The starting design was a 72-residue helical minibinder that rested its first two helices and its C-terminal tail against a bacterial ATP-cone domain-containing protein. All structures and binding outcomes described here were computed, and none was checked by experiment.

Target sequence: MRKMEKKMVVKRDGTNEEFDRNKVFNSIVGATGTPEEAEKITSGIESWVNNSMEPIKTLDIRSRVAAALKGTNPTAAQLYETYEKPA

Starting binder: MDENILIAVFGFVRQLELGGSEEEAYEILKKAAKNVGVSYEEVRKILKDPKKREELEREAKEFARENFLIGD

Predicted starting complex, target first:
């Protein structure tokens, strides 16, 4: 098993940033997800990003998080999906 | 303001914006505060002051827009 590598994500404006699982976790808690949900979903996202051969877009992360939340916390999913940073 | 406080307060704000009760918002705040290592009681005390609550809620929203992947 290889050592952990730094992975990049692509923001909406096309710029890159290093994947930071804490931002995913914090965004779920900030969208009213429970800490338990946030950790479970974040771990899944982290695995996906780390196993991807191509850069993952933040918009794709957003979609996957929202989908995961819909199954267990529809209120958080709605808030998460409606939150939007101005372009 | 401590960034971990802002993370916890953002959860509080969003629960209210979705029409949640104050009780539900404080439950989210308590868990988030524990997870990020800040005092729930200190944050709760701040939120009881209407002026400080307004300021803290604004700061938490601003922080989230800059630091969460959900908008970017």
């Amino acid at each position: 098993m290889r050592k952990m590598e730094k992975k990049m994500v692509v923001k909406r404006d096309g710029t890159n940033e290093e994947f930071d699982r804490n931002k995913v976790f914090n965004s779920i808690v900030g969208a009213t997800g429970t800490p338990e949900e946030a950790e479970k979903i974040t771990s899944g996202i982290e695995s996906w990003v780390n196993n991807s051969m191509e850069p993952i877009k933040t918009l794709d992360i957003r979609s996957r998080v929202a989908a995961a939340l819909k199954g267990t916390n529809p209120t958080a999913a709605q808030l998460y999906e409606t939150y939007e940073k101005p372009a | 303001m401590d960034e971990n406080i802002l993370i916890a307060v953002f959860g509080f704000v969003r629960q209210l914006e979705l029409g949640g009760s104050e009780e539900e918002a404080y439950e989210i705040l308590k868990k988030a505060a524990k997870n990020v290592g800040v005092s729930y009681e200190e944050v709760r005390k701040i939120l009881k002051d209407p002026k400080k609550r307004e300021e803290l809620e604004r700061e938490a929203k601003e922080f989230a827009r800059e630091n969460f992947l959900i908008g970017d």

From the binder's helix 1, I7 lay against target N26, F10 against G30 and Y83, and L18 against T75, Q78 and L79. Its helix 2 met target P35, while R65 in helix 4 reached target Y83 and P86. In the tail, F68 covered target N26, S27 and G30, and D72 formed a salt bridge with target K11 and a backbone hydrogen bond with R12.

The first round tested R14D in binder helix 1, where the arginine had grazed target G30, T32, L79 and Y83. The mutation left the design a weaker predicted binder. No reliable pose emerged, but a short, charged aspartate was plausibly a poor neighbor for this uncharged patch.

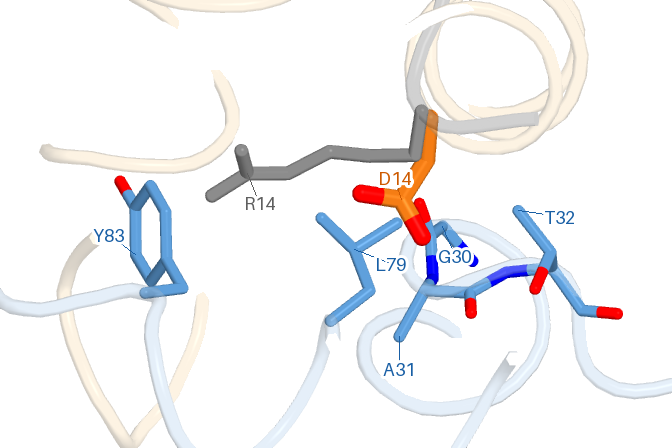
R14D, laid onto the earlier pose, with the old side chain gray, the new one orange, and target G30, A31, T32, L79 and Y83 blue. Each close-up shows one of several predicted models, with close polar atoms joined by dashes; the description keeps to bonds found in a majority of the models.

N35I replaced an asparagine in binder helix 2 that had leaned on target P35. Due to this mutation, the modelled interaction was undermined. The binder could not be placed with confidence, which suggested that a nearby proline was not enough to make this a site for a hydrophobic side chain.

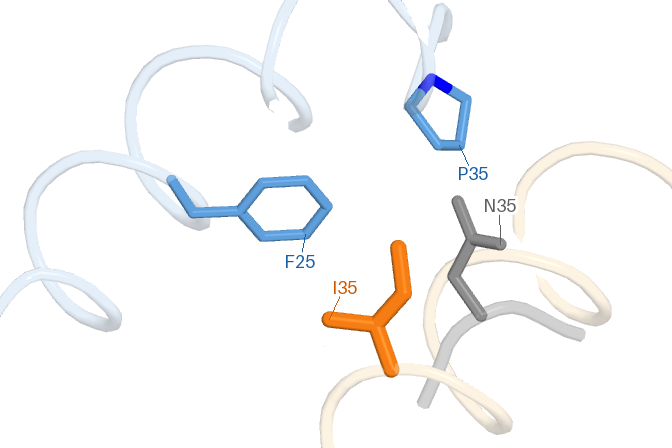
N35I beside target F25 and P35.

N35K put a long, positive side chain at the same contact with target P35. Predicted engagement of the target waned, and the pose was again uncertain. The position seemed to prefer a compact, neutral, polar group.

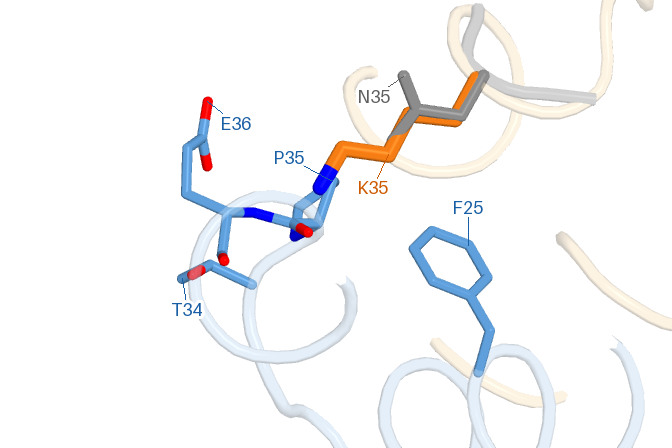
N35K, laid onto the earlier pose, near target F25, T34, P35 and E36.

L69K altered the binder's tail, where the leucine had only brushed target K23 and S27. The computed verdict was reduced binding. With no dependable pose, repulsion between the new lysine and target K23 remained a conjecture.

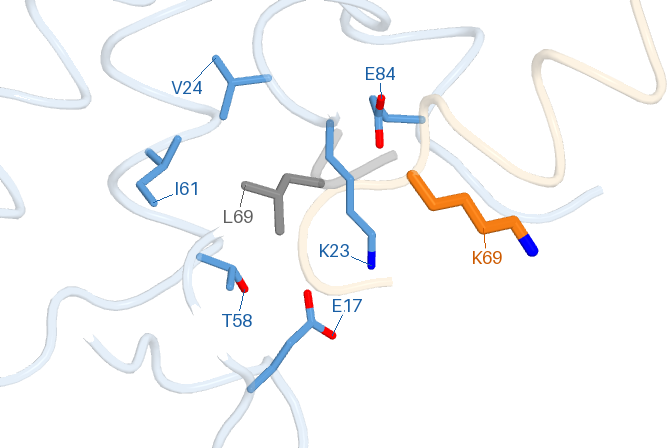
L69K among target E17, K23, V24, T58, I61 and E84.

Q15R changed a glutamine in binder helix 1 that had made faint contact with target T32 and L79. It left the design with weaker expected binding. The variant had no well-defined placement, and the sparse original contacts did not explain the loss.

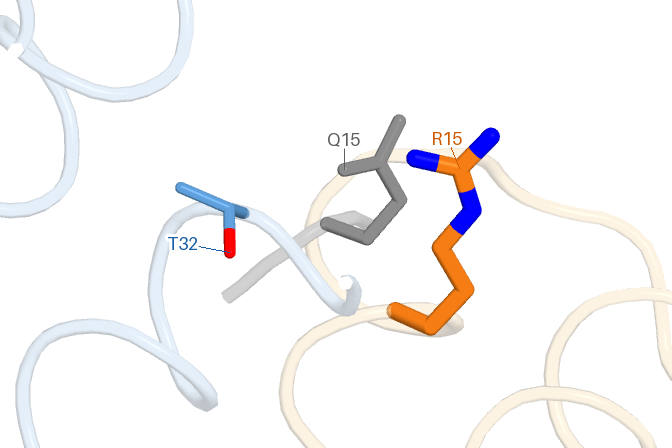
Q15R beside target T32.

I70A shortened a tail residue lying at the edge of target S27, R62 and Y80. The predicted interaction suffered. No trustworthy pose remained, so the branched isoleucine may have helped shape the tail despite its light contact.

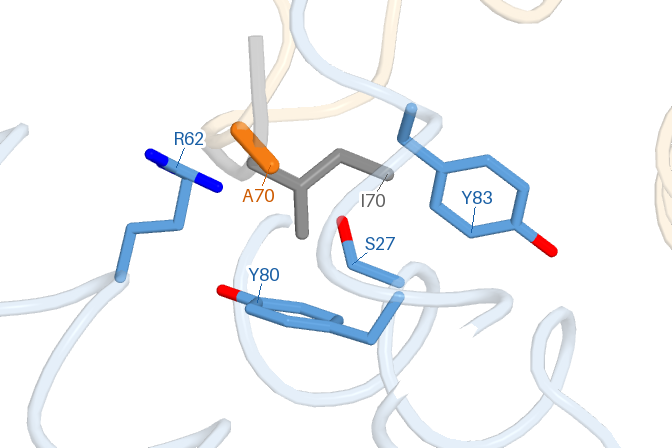
I70A near target S27, R62, Y80 and Y83.

F68R exchanged the tail's aromatic ring, which had covered target N26, S27 and G30, for a flexible cation. Modelled engagement declined, and the binder's position became uncertain. A glycine leaves a shallow opening on a helix, and the one at target G30 probably suited a flat, nonpolar ring better.

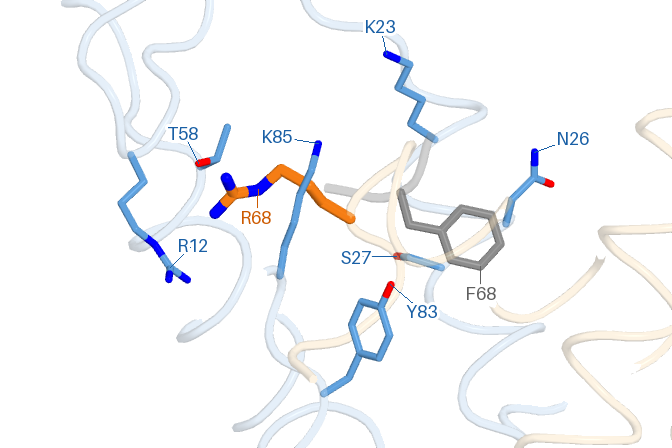
F68R, laid onto the earlier pose, with target residues including K23, N26, S27 and Y83.

L69Q, also made on the starting design, put a neutral amide where leucine had skimmed target K23 and S27. The verdict was greatly improved predicted binding, and the variant became the baseline. The backbone of Q69 hydrogen-bonded to the backbone of target K23 and to S27 and Y80, and the residue nestled against target K23, V24 and T58. Elsewhere, binder L18 parted from target L79, and binder R65 from target P86. Because the new bonds ran through the main chain, glutamine probably helped by letting the tail settle closely, being more polar than leucine without carrying lysine's charge.

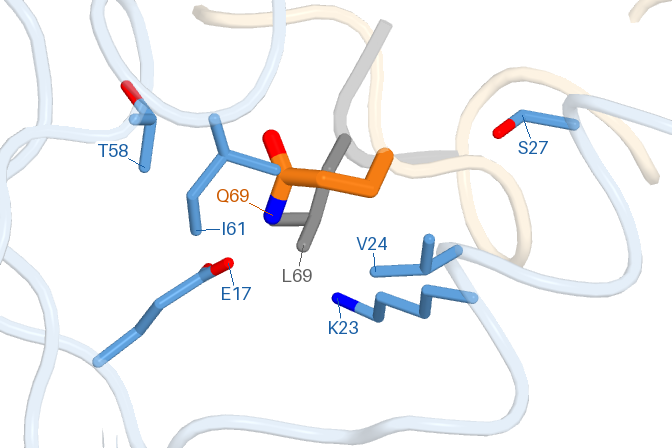
L69Q among target E17, K23, V24, S27, T58 and I61.

K31I replaced a lysine in binder helix 2 that, in the new baseline, lay against target T32. It left the design a far weaker predicted binder. The pose shifted, and I31 made only glancing contact with target T75. Binder R14, N35 and N67 found hydrogen bonds to target Y83, A31 and N26, respectively, but R14 lost its bond to target T82, N35 its bond to T32, and I7 its contact with V29. The long lysine apparently helped hold the helices in register.

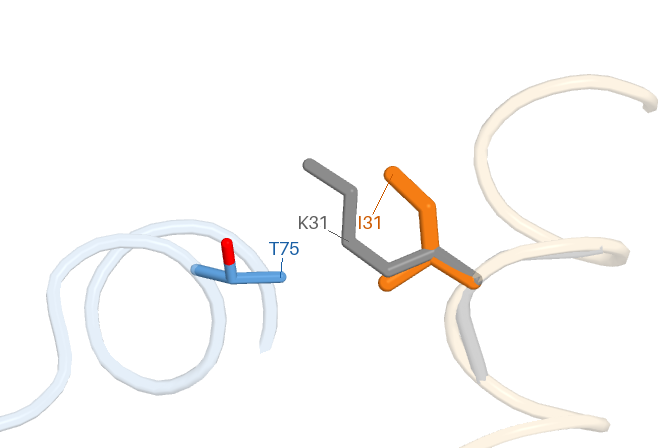
K31I near target T75, with the old binder laid onto the new pose.

R14H was made on the L69Q baseline, where the arginine had hydrogen-bonded to the side chain and backbone of target T82 and rested on T82 and Y83. Due to this mutation, the modelled interaction was strongly reinforced, and R14H joined L69Q in the baseline. H14 hydrogen-bonded to target T82 and the backbone of L79 while fitting against L79, T82 and Y83. The backbone of binder N67 also gained a bond to target N26. The compact ring likely combined packing and hydrogen bonding at a distance that suited neither the longer arginine nor the aspartate tried on the starting design.

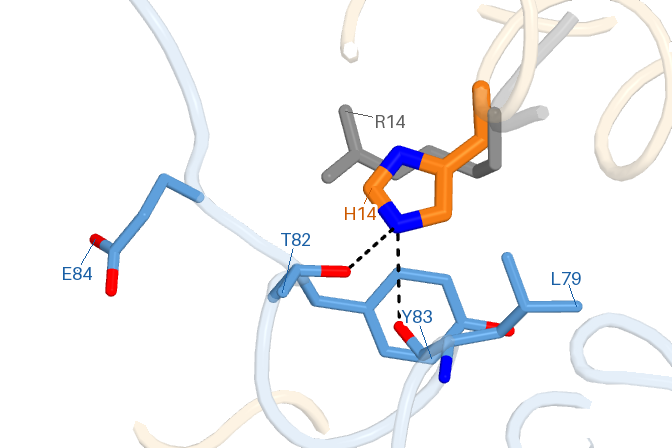
R14H beside target L79, T82, Y83 and E84.

L18W enlarged the residue one turn further along binder helix 1, which had sat against target T82. Predicted engagement fell sharply. W18 still touched T82, but binder H14 exchanged its bond to the backbone of target L79 for one to that of T82, and binder F68 left target G30. The bulky indole seemed to disturb the fit without adding a partner of its own.

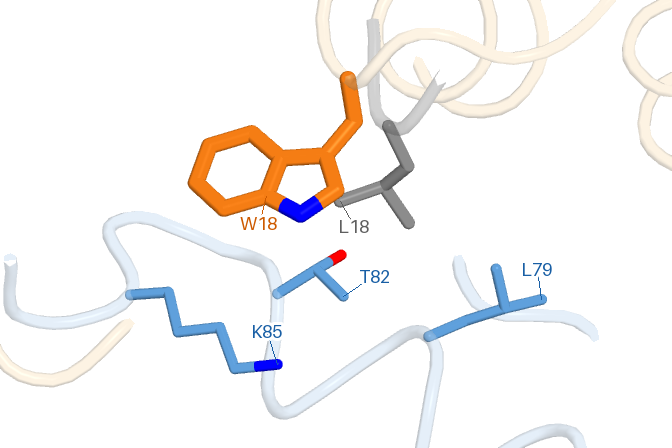
L18W near target L79, T82 and K85.

F68D placed an acid where the binder's phenylalanine had spanned target N26, S27, G30 and Y83. The computed verdict was much reduced binding, and no convincing pose was found. Since both charges had now fared badly here, the broad nonpolar face was probably what mattered.

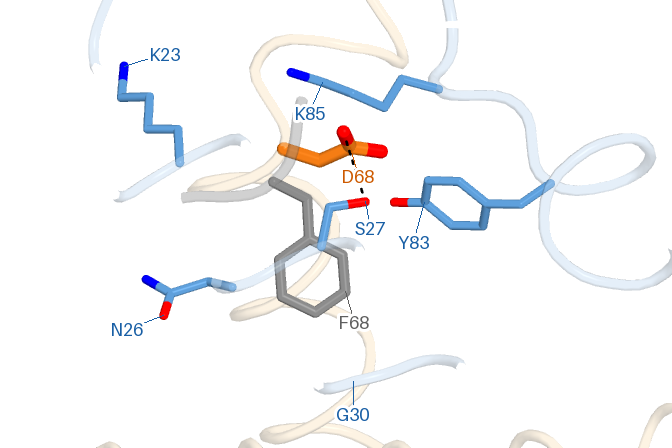
F68D among target K23, N26, S27, G30, Y83 and K85.

N35L removed a binder amide that by now hydrogen-bonded to the backbone of target T32 and G33, beside P35. It left the design with far weaker expected binding. L35 lay against target T32, T34 and P35, but its side chain could not form hydrogen bonds. Nonpolar contact seemed a poor substitute on this loop, in keeping with the earlier preference for asparagine over isoleucine and lysine.

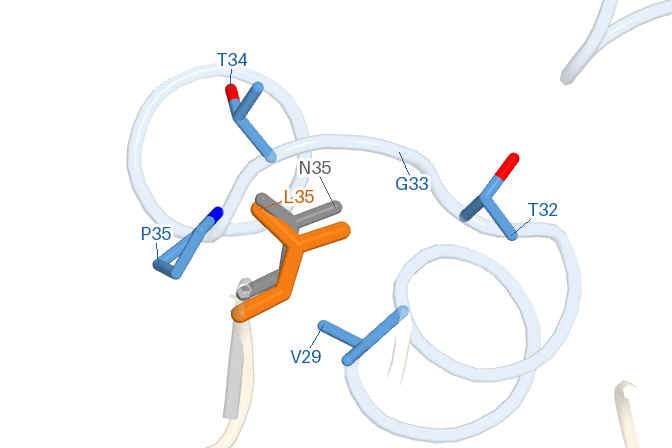
N35L beside target V29, T32, G33, T34 and P35.

R44K exchanged one basic residue for another in binder helix 3, where the arginine had no persistent contact with the target. The predicted interaction was essentially undisturbed, and the baseline kept R44. The lysine had no lasting partner either, which likely explained the indifference.

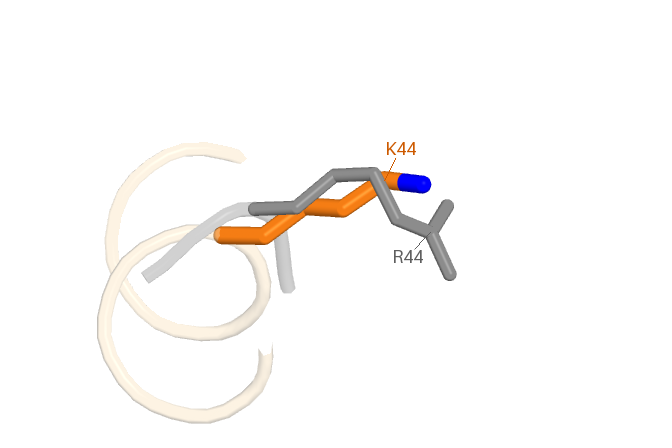
R44K, with no target residue close enough to be drawn.

K31I was tried again, now alongside L69Q and R14H, where the lysine still rested on target T32. Modelled engagement dropped steeply, and this time no pose could be trusted. The shorter, branched isoleucine presumably lacked the lysine's reach and flexibility in either background.

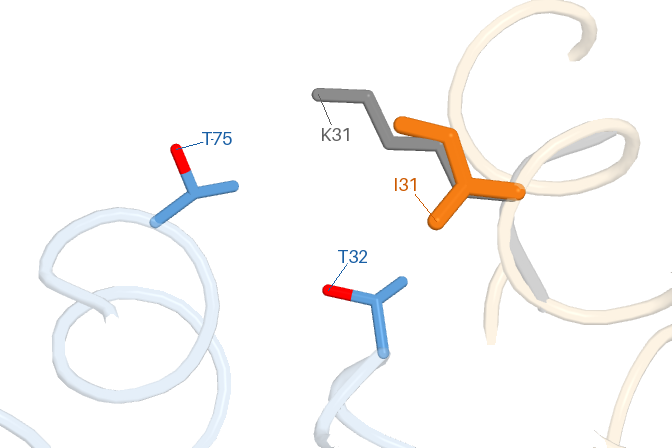
K31I, laid onto the earlier pose, near target T32 and T75.

L18F set a phenyl ring at the binder leucine's contact with target T82. The verdict was greatly reduced predicted binding. F18 kept that contact, but binder H14 switched its bond from the backbone of target L79 to that of T82, just as it had with tryptophan. The repetition suggested that an aromatic neighbor pushed the histidine out of its best position.

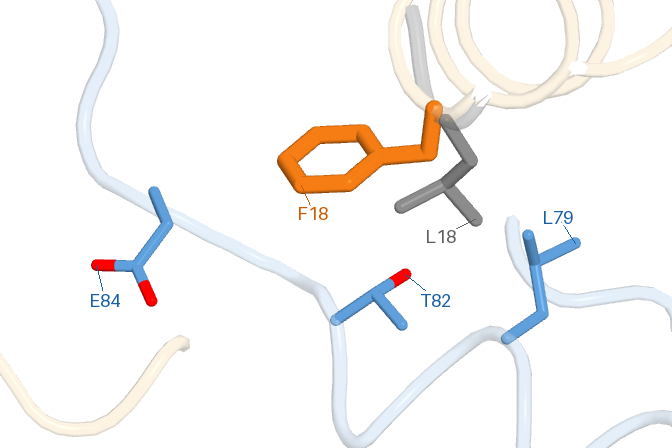
L18F near target L79, T82 and E84.

The best design overall carried L69Q and R14H, had a confidently modelled interface, and was predicted to bind far better than the start.

Final binder: MDENILIAVFGFVHQLELGGSEEEAYEILKKAAKNVGVSYEEVRKILKDPKKREELEREAKEFARENFQIGD

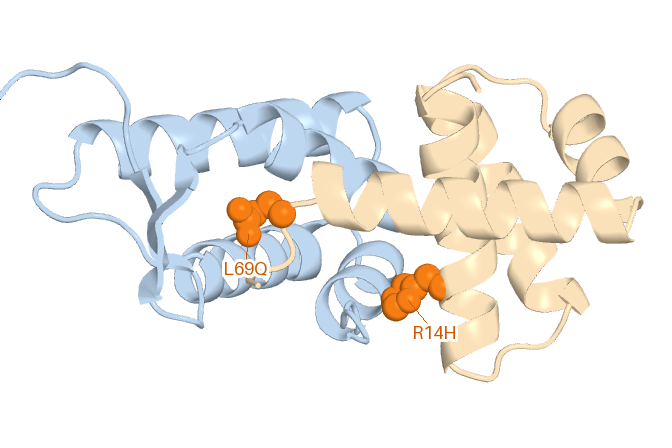
The final complex, with the target pale blue, the binder pale orange, and the side chains introduced by R14H and L69Q as orange spheres.

The predictions favored a binder that combined close packing with hydrogen bonds involving the main chain. In the tail, that meant an aromatic F68 over target G30 and its neighbors and a neutral, polar Q69 beside target K23, with isoleucine preferred to alanine at position 70 and the backbone of G71 and D72 bonded to target R12. In helix 1, it meant a compact, hydrogen-bonding H14 against target L79, T82 and Y83, flanked by the nonpolar I7, F10 and a modestly sized L18. In helix 2, it meant a long K31 on target T32 and the amide of N35 facing the backbone of T32 and G33. They disfavored either charge at binder position 68, lysine at 69, aspartate at 14, arginine at 15, aromatic bulk at 18, isoleucine at 31, and hydrophobic or positive replacements at 35.